A binder for this bacterial JAB domain-containing protein faces a mixed surface of strands and loops, where oily side chains lie among charged and aromatic ones. It must shield nonpolar groups from water without leaving polar groups buried and unpaired.

The target sequence is: MRSHLIWEAPKKPLTKILVERSPLEAMDLYRQDESHKPEAGGIILGYRRGAHLHVTQVTVPQVEDRRHRHEFYRSALHHQQVAQKEWHASGQTMDYLGDWHTHPELHPSPSGLDLNEWKKICRKRTHPMLFMILGIRGDIWVGLSISREIICCVTSESELSF

The starting binder, a 91-residue helical miniprotein, is: MSDKEIVDEITKEIADLLNQDDPNEDRILEKVREGFDRMVEENNLTKAQIFLMIVYTKLMKKFPPDKEKAAVIEKIFDRFEKIVAKEAEEQ

All structures and changes in binding here come from computation, not experiment. Substitutions are always in the binder, and the partners they touch belong to the target.

What happens with glutamate in place of Gln20 and alanine in place of Thr57? Gln20 is a loop residue without steady contacts, while Thr57, on helix 3, touches Tyr47 and hydrogen-bonds to target His54. The mutant ranks far worse than the start, with no reliable pose. Losing the threonine hydroxyl is a plausible cause.

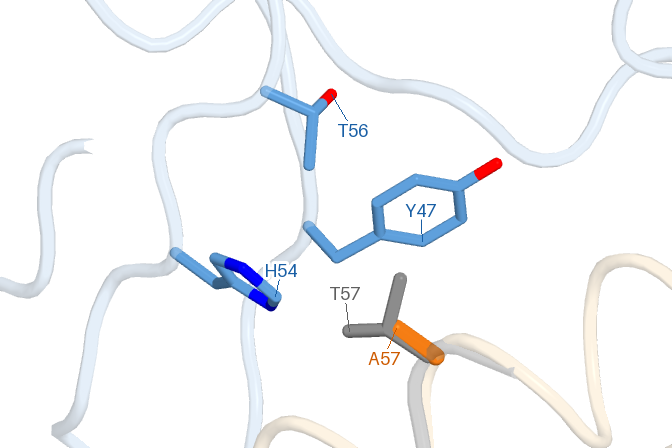
Alanine (orange) in place of Thr57 (gray), overlaid on the earlier pose, with target Tyr47, His54 and Thr56 in blue. The close-ups each come from a single predicted structure, whose polar contacts are dashed; a bond that most other predictions lack is treated as absent in the text.

How does tyrosine fare in place of both Met53 and Glu81? Met53, on helix 3, lies against Arg49 and His52; Glu81, on helix 4, forms a salt bridge with Arg49. Predicted affinity falls sharply, and the placement is uncertain. Rigid rings may crowd the arginine.

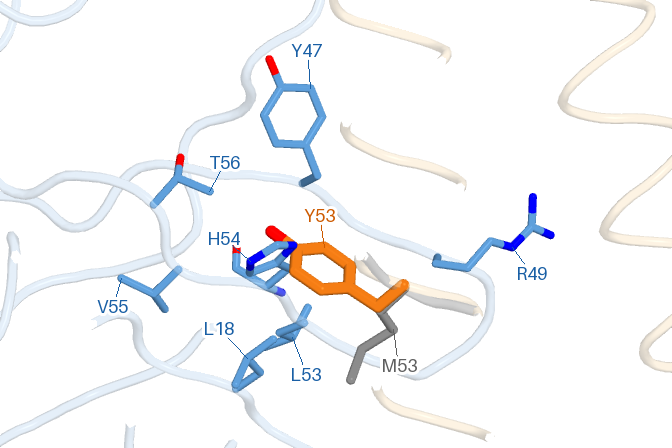
Tyrosine in place of Met53, overlaid on the earlier pose near target Leu18, Arg49 and His54.

What about tryptophan in place of Met39 and tyrosine in place of Met60? Met39, on helix 2, has no steady partner; Met60, on helix 3, touches Tyr47. This mutant is far inferior by the score. Without a dependable pose, excess bulk is only a guess.

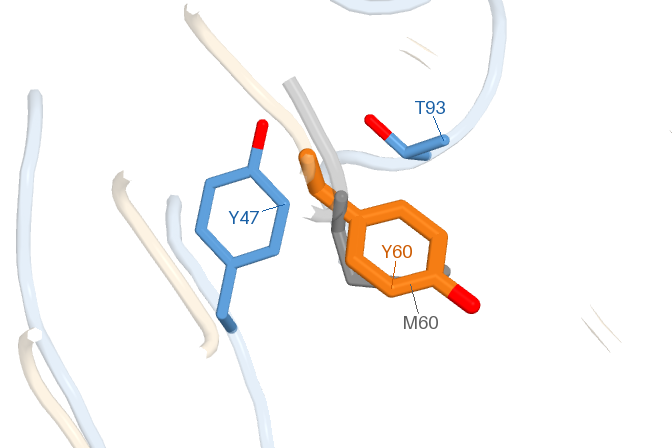
Tyrosine in place of Met60, overlaid on the earlier pose near target Tyr47 and Thr93.

How do leucine in place of Met53 and valine in place of Pro64 perform? Met53 meets Arg49 and His52, and the loop proline meets Thr93. Binding is predicted to be much worse, and no trustworthy pose emerges. Branched leucine may fit poorly, or the loop may need proline's rigidity.

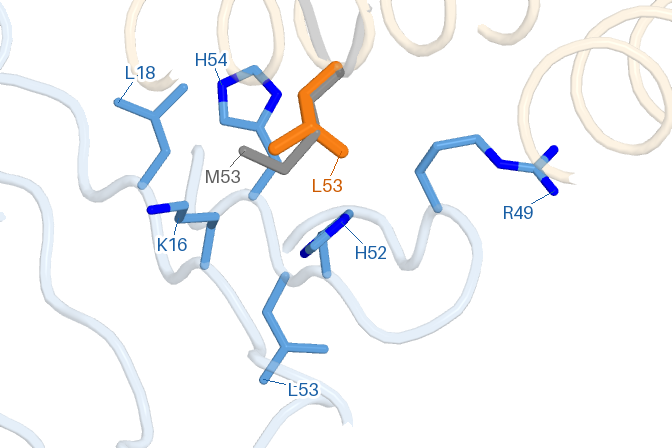
Leucine in place of Met53, overlaid on the earlier pose near target Arg49, His52 and His54.

What follows from threonine in place of Asp3 and tryptophan in place of Met53? Asp3, on helix 1, only grazes Ser161, while Met53 rests on Arg49 and His52. The pair is predicted to diminish binding greatly, leaving the pose unresolved. Position 53 may need a slender, flexible chain.

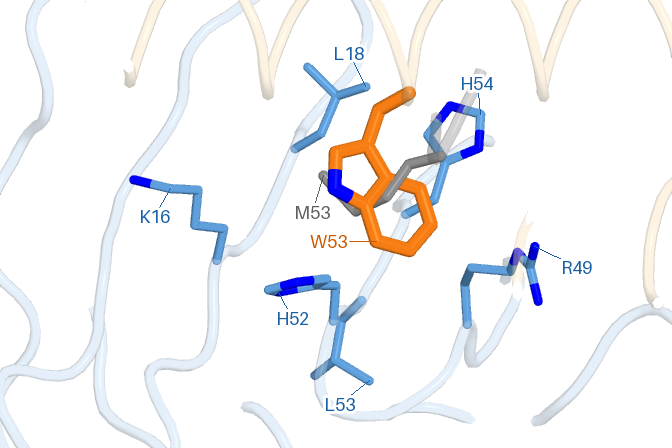
Tryptophan in place of Met53, with target Leu18, Arg49 and His52.

What of isoleucine in place of Lys4 and methionine in place of Ile50? Lys4, on helix 1, touches Phe162; Ile50, on helix 3, nestles among target Ile6, Leu18 and Leu160. The mutant ranks far worse and has no credible placement. That oily patch may select for shape as well as hydrophobicity.

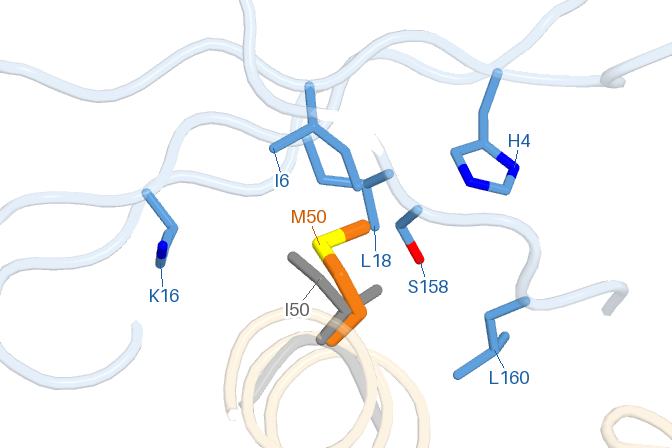
Methionine in place of Ile50, overlaid on the earlier pose near target Ile6, Leu18 and Leu160.

How does leucine do in place of both Met53 and Ile54? Met53 contacts Arg49 and His52, and neighbouring Ile54 contacts Leu18 and Phe162. Predicted affinity drops steeply, with no reliable pose. Suspicion falls on position 53, where every replacement has accompanied a large loss, though never as the sole change.

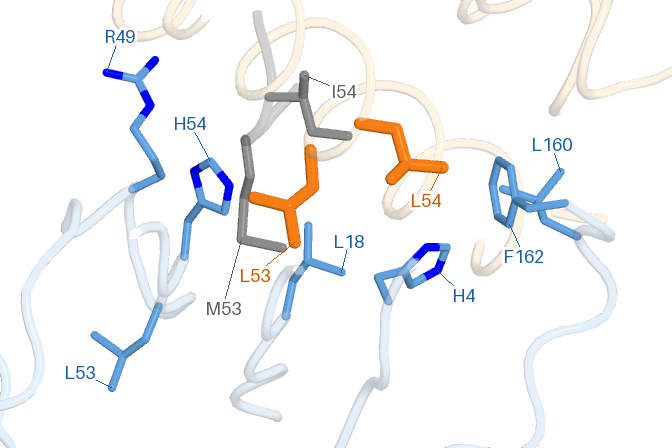
Leucines in place of Met53 and Ile54, with target Leu18, Arg49 and Phe162.

What results from histidine in place of both Tyr56 and Glu81? Tyr56, on helix 3, leans on Tyr47 and Arg49, and Glu81 pairs with Arg49. The mutant ranks better and becomes the best design so far. Both histidines lie against Arg49, and His81 also reaches Gly50. Binder Thr57 gains a hydrogen bond to Arg49 and Met53 reaches target His54, while binder Met60, Phe77 and Asp78 lose contacts. Compact rings may accommodate the arginine well, but neither substitution can be credited alone.

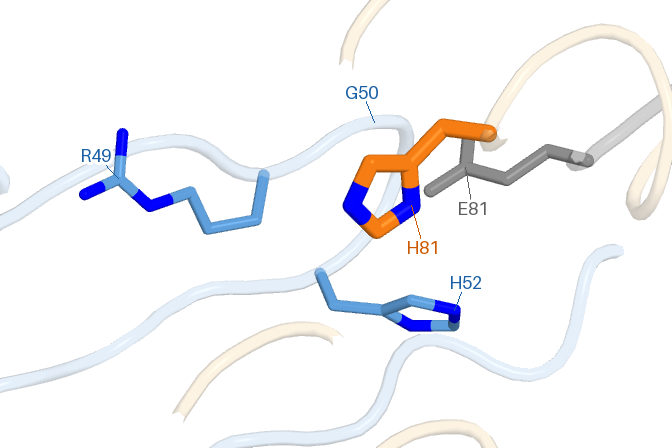
Histidine in place of Glu81, with target Arg49, Gly50 and His52.

What is the effect of isoleucine in place of Leu45 and aspartate in place of Ala88? These positions, on helices 3 and 4, have no steady partners. The mutant is predicted to bind worse than the double-histidine design. Neither new residue engages the target, and binder Gln49 loses touch with His52. The contacts offer little explanation.

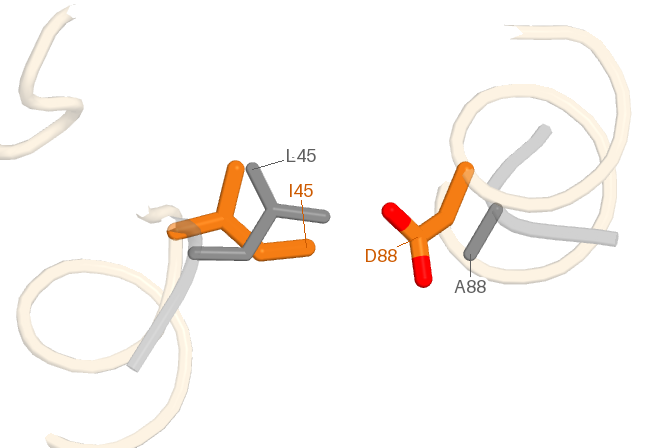
Isoleucine in place of Leu45 and aspartate in place of Ala88, with no target residue close enough to draw.

And leucine in place of Gln49, with aspartate in place of Ala88? Gln49, on helix 3, touches His52, while Ala88 has no partner. This pair is predicted to boost binding, and both substitutions join the histidines in the best design so far. Leu49 spans Leu14, Lys16 and His52, Asp88 forms a salt bridge with Lys12, and binder Thr46 gains target Ile6 and Ser156. Since Asp88 also appeared in the preceding mutant, leucine's wider nonpolar contact is the likelier driver, although the salt bridge may help.

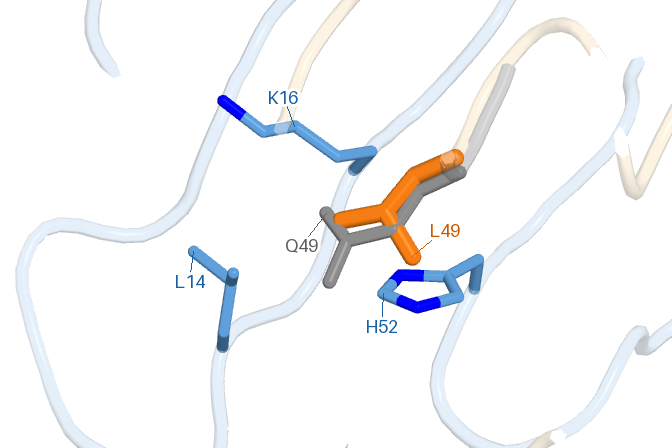
Leucine in place of Gln49, with target Leu14, Lys16 and His52.

What comes of glutamine in place of Ile50 and lysine in place of Pro65? Ile50 sits on target Ile6, Leu18 and Leu160; Pro65, in a loop, has no steady contact. The mutant is far inferior by the score. The pose shifts, and Gln50 loses Leu18 while hydrogen-bonding to His4, Ser158 and nearby backbone. Lys65 stays unengaged, and binder Glu41 approaches the like-charged Glu159. The new bonds apparently cannot repay the lost nonpolar fit.

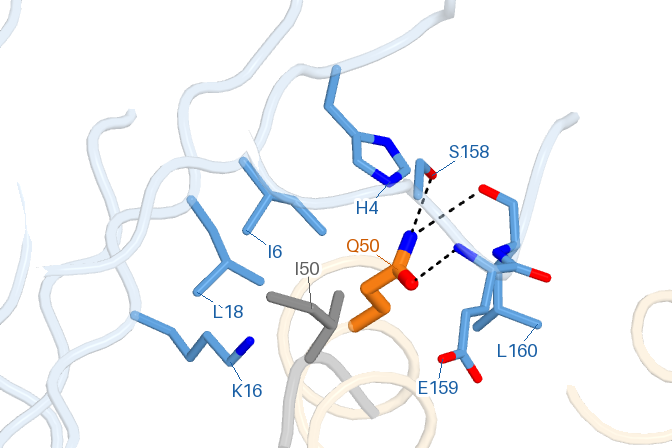
Glutamine in place of Ile50, with target His4, Ile6, Leu18 and Leu160.

How about serine in place of Thr46, with glutamine in place of Ile50? Thr46, on helix 3, touches target Ile6 and hydrogen-bonds to Lys16 and Ser156; Ile50 covers the oily patch. Predicted affinity falls a long way. Ser46 keeps only the Lys16 bond, and both Gln50 and binder Ile54 lose Leu18. Each substitution removes nonpolar surface, which probably loosens the fit.

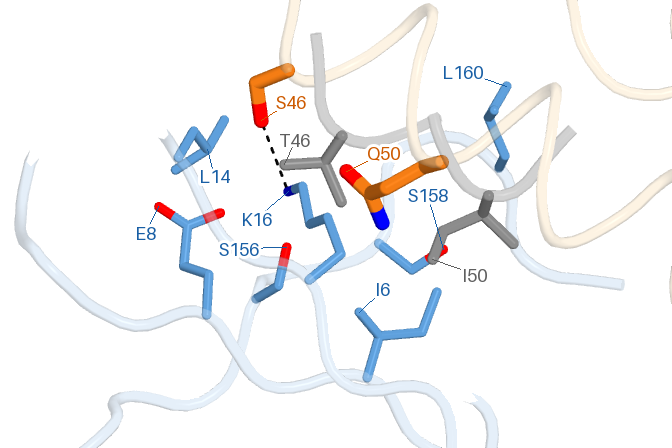
Serine in place of Thr46 and glutamine in place of Ile50, with target Ile6, Lys16 and Leu160.

What happens with leucine in place of Ile54 and alanine in place of Met60? Ile54 rests on Leu18 and Phe162, while Met60 now merely brushes Arg49. The mutant ranks about the same and is not carried forward. Leu54 keeps both partners, and Ala60 remains peripheral. This tolerance further implicates position 53 in the earlier double-leucine mutant, though the background differs.

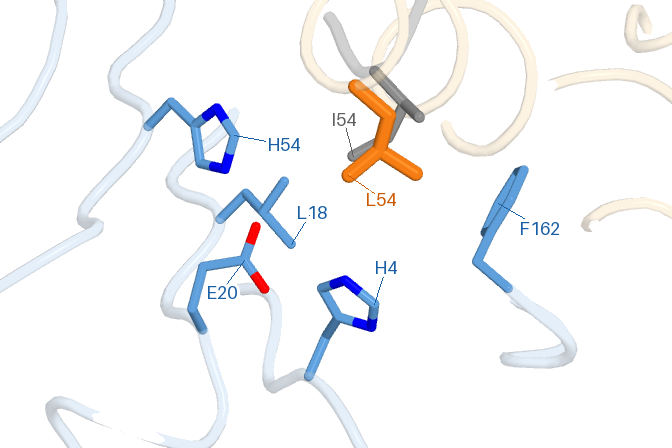
Leucine in place of Ile54, with target Leu18 and Phe162.

What about lysine in place of the binder's Ile6 and alanine in place of Thr57? The former, on helix 1, has no steady partner; Thr57 touches Tyr47 and hydrogen-bonds to Arg49 and target His54. The mutant is predicted to bind far worse. The pose moves, Lys6 finds no partner, and Ala57 only skims the surface. Both mutants with Ala57 suggest that threonine's hydroxyl anchors the helix.

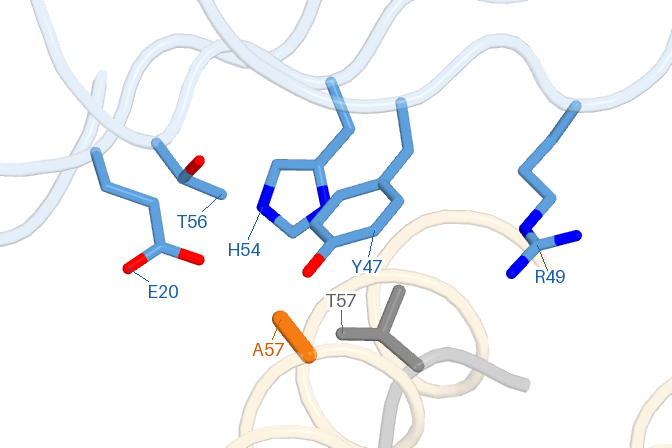
Alanine in place of Thr57, with target Tyr47, Arg49 and His54.

How do methionine in place of Ile50 and histidine in place of Ile54 fare? Between them, the isoleucines cover target Ile6, Leu18, Leu160 and Phe162. The mutant ranks far worse. Met50 keeps the old partners and adds Lys16, but the binder's His54 loses Leu18, and binder Asp3 and Met39 release Leu160. A polar ring probably suits this patch poorly, and methionine may share the blame.

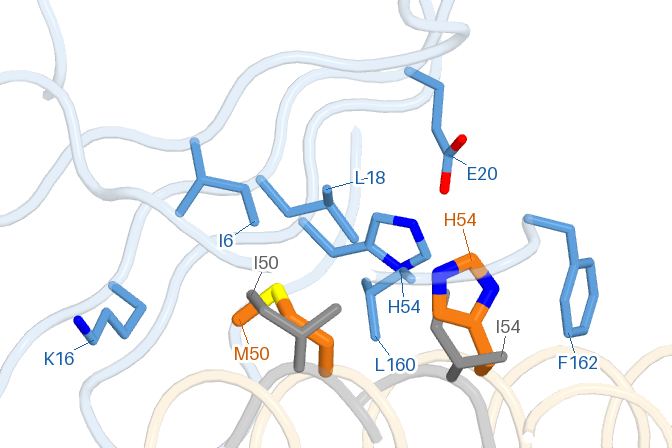
Methionine in place of Ile50 and histidine in place of Ile54, with target Ile6, Leu18 and Phe162.

What follows from glutamate in place of Asp22 and glutamine in place of Ile50? Asp22 is an unengaged loop residue, while Ile50 contacts target Ile6, Leu18 and Leu160. The pair is predicted to diminish binding severely. Glu22 stays unengaged; Gln50 retains those neighbours and hydrogen-bonds to His4 and the Leu160 backbone. Binder Lys4 loses its backbone bond to Ser161, as in the other Gln50 mutants. Burying an amide here appears costly.

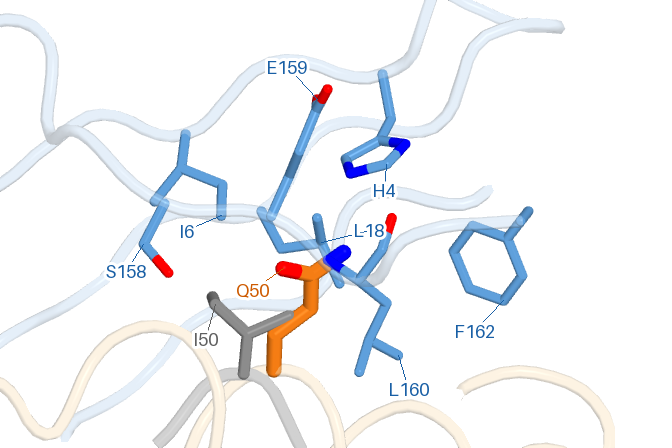
Glutamine in place of Ile50, with target His4, Ile6, Leu18 and Leu160.

What results from glutamate in place of Asp3 and glycine in place of Glu74? Asp3 now touches Leu160, and Glu74, on helix 4, forms a salt bridge with Arg49. Predicted affinity falls sharply. The pose shifts, and neither new residue holds a contact. The lost charge pair and glycine's tendency to weaken helices could both contribute.

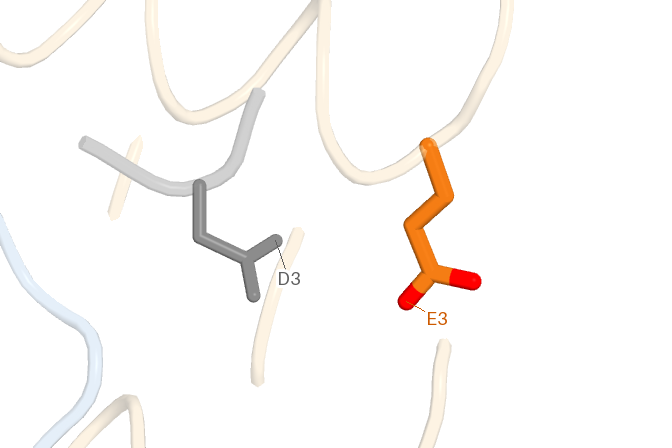
Glutamate in place of Asp3, with the earlier binder overlaid on the new pose and no target residue close enough to draw.

The best design overall carries Leu49, His56, His81 and Asp88, ranks better than the start, and has a confidently predicted interface: MSDKEIVDEITKEIADLLNQDDPNEDRILEKVREGFDRMVEENNLTKALIFLMIVHTKLMKKFPPDKEKAAVIEKIFDRFHKIVAKEDEEQ

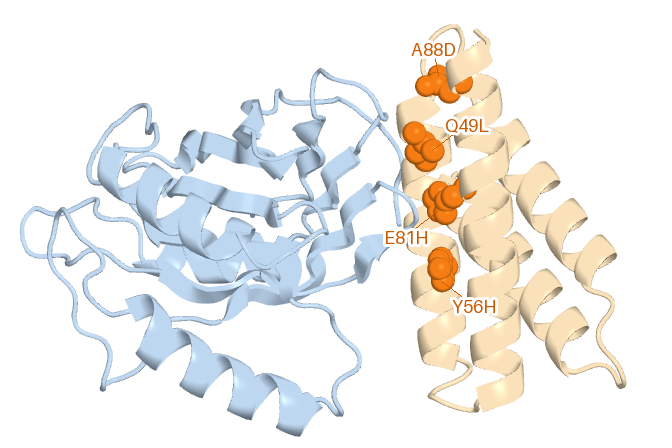
The final complex, with the target pale blue, the binder pale orange and side chains that differ from the start as orange spheres.

The predictions favor a binder that grips this target mainly through helix 3. They favor isoleucine at binder position 50 and isoleucine or leucine at 54, covering target Ile6, Leu18, Leu160 and Phe162, with leucine at 49 against Leu14 and Lys16. Flexible Met53 suits the space by target Arg49 and His52, while threonines at 46 and 57 combine packing with hydrogen bonds. Around target Arg49, the preferred arrangement is histidines at 56 and 81 with glutamate at 74, and Asp88 can pair with target Lys12. Although substitutions were tested only in pairs, the predictions argue against polar residues at 50 and 54, rings or branching at 53, and trimming the threonines or Glu74.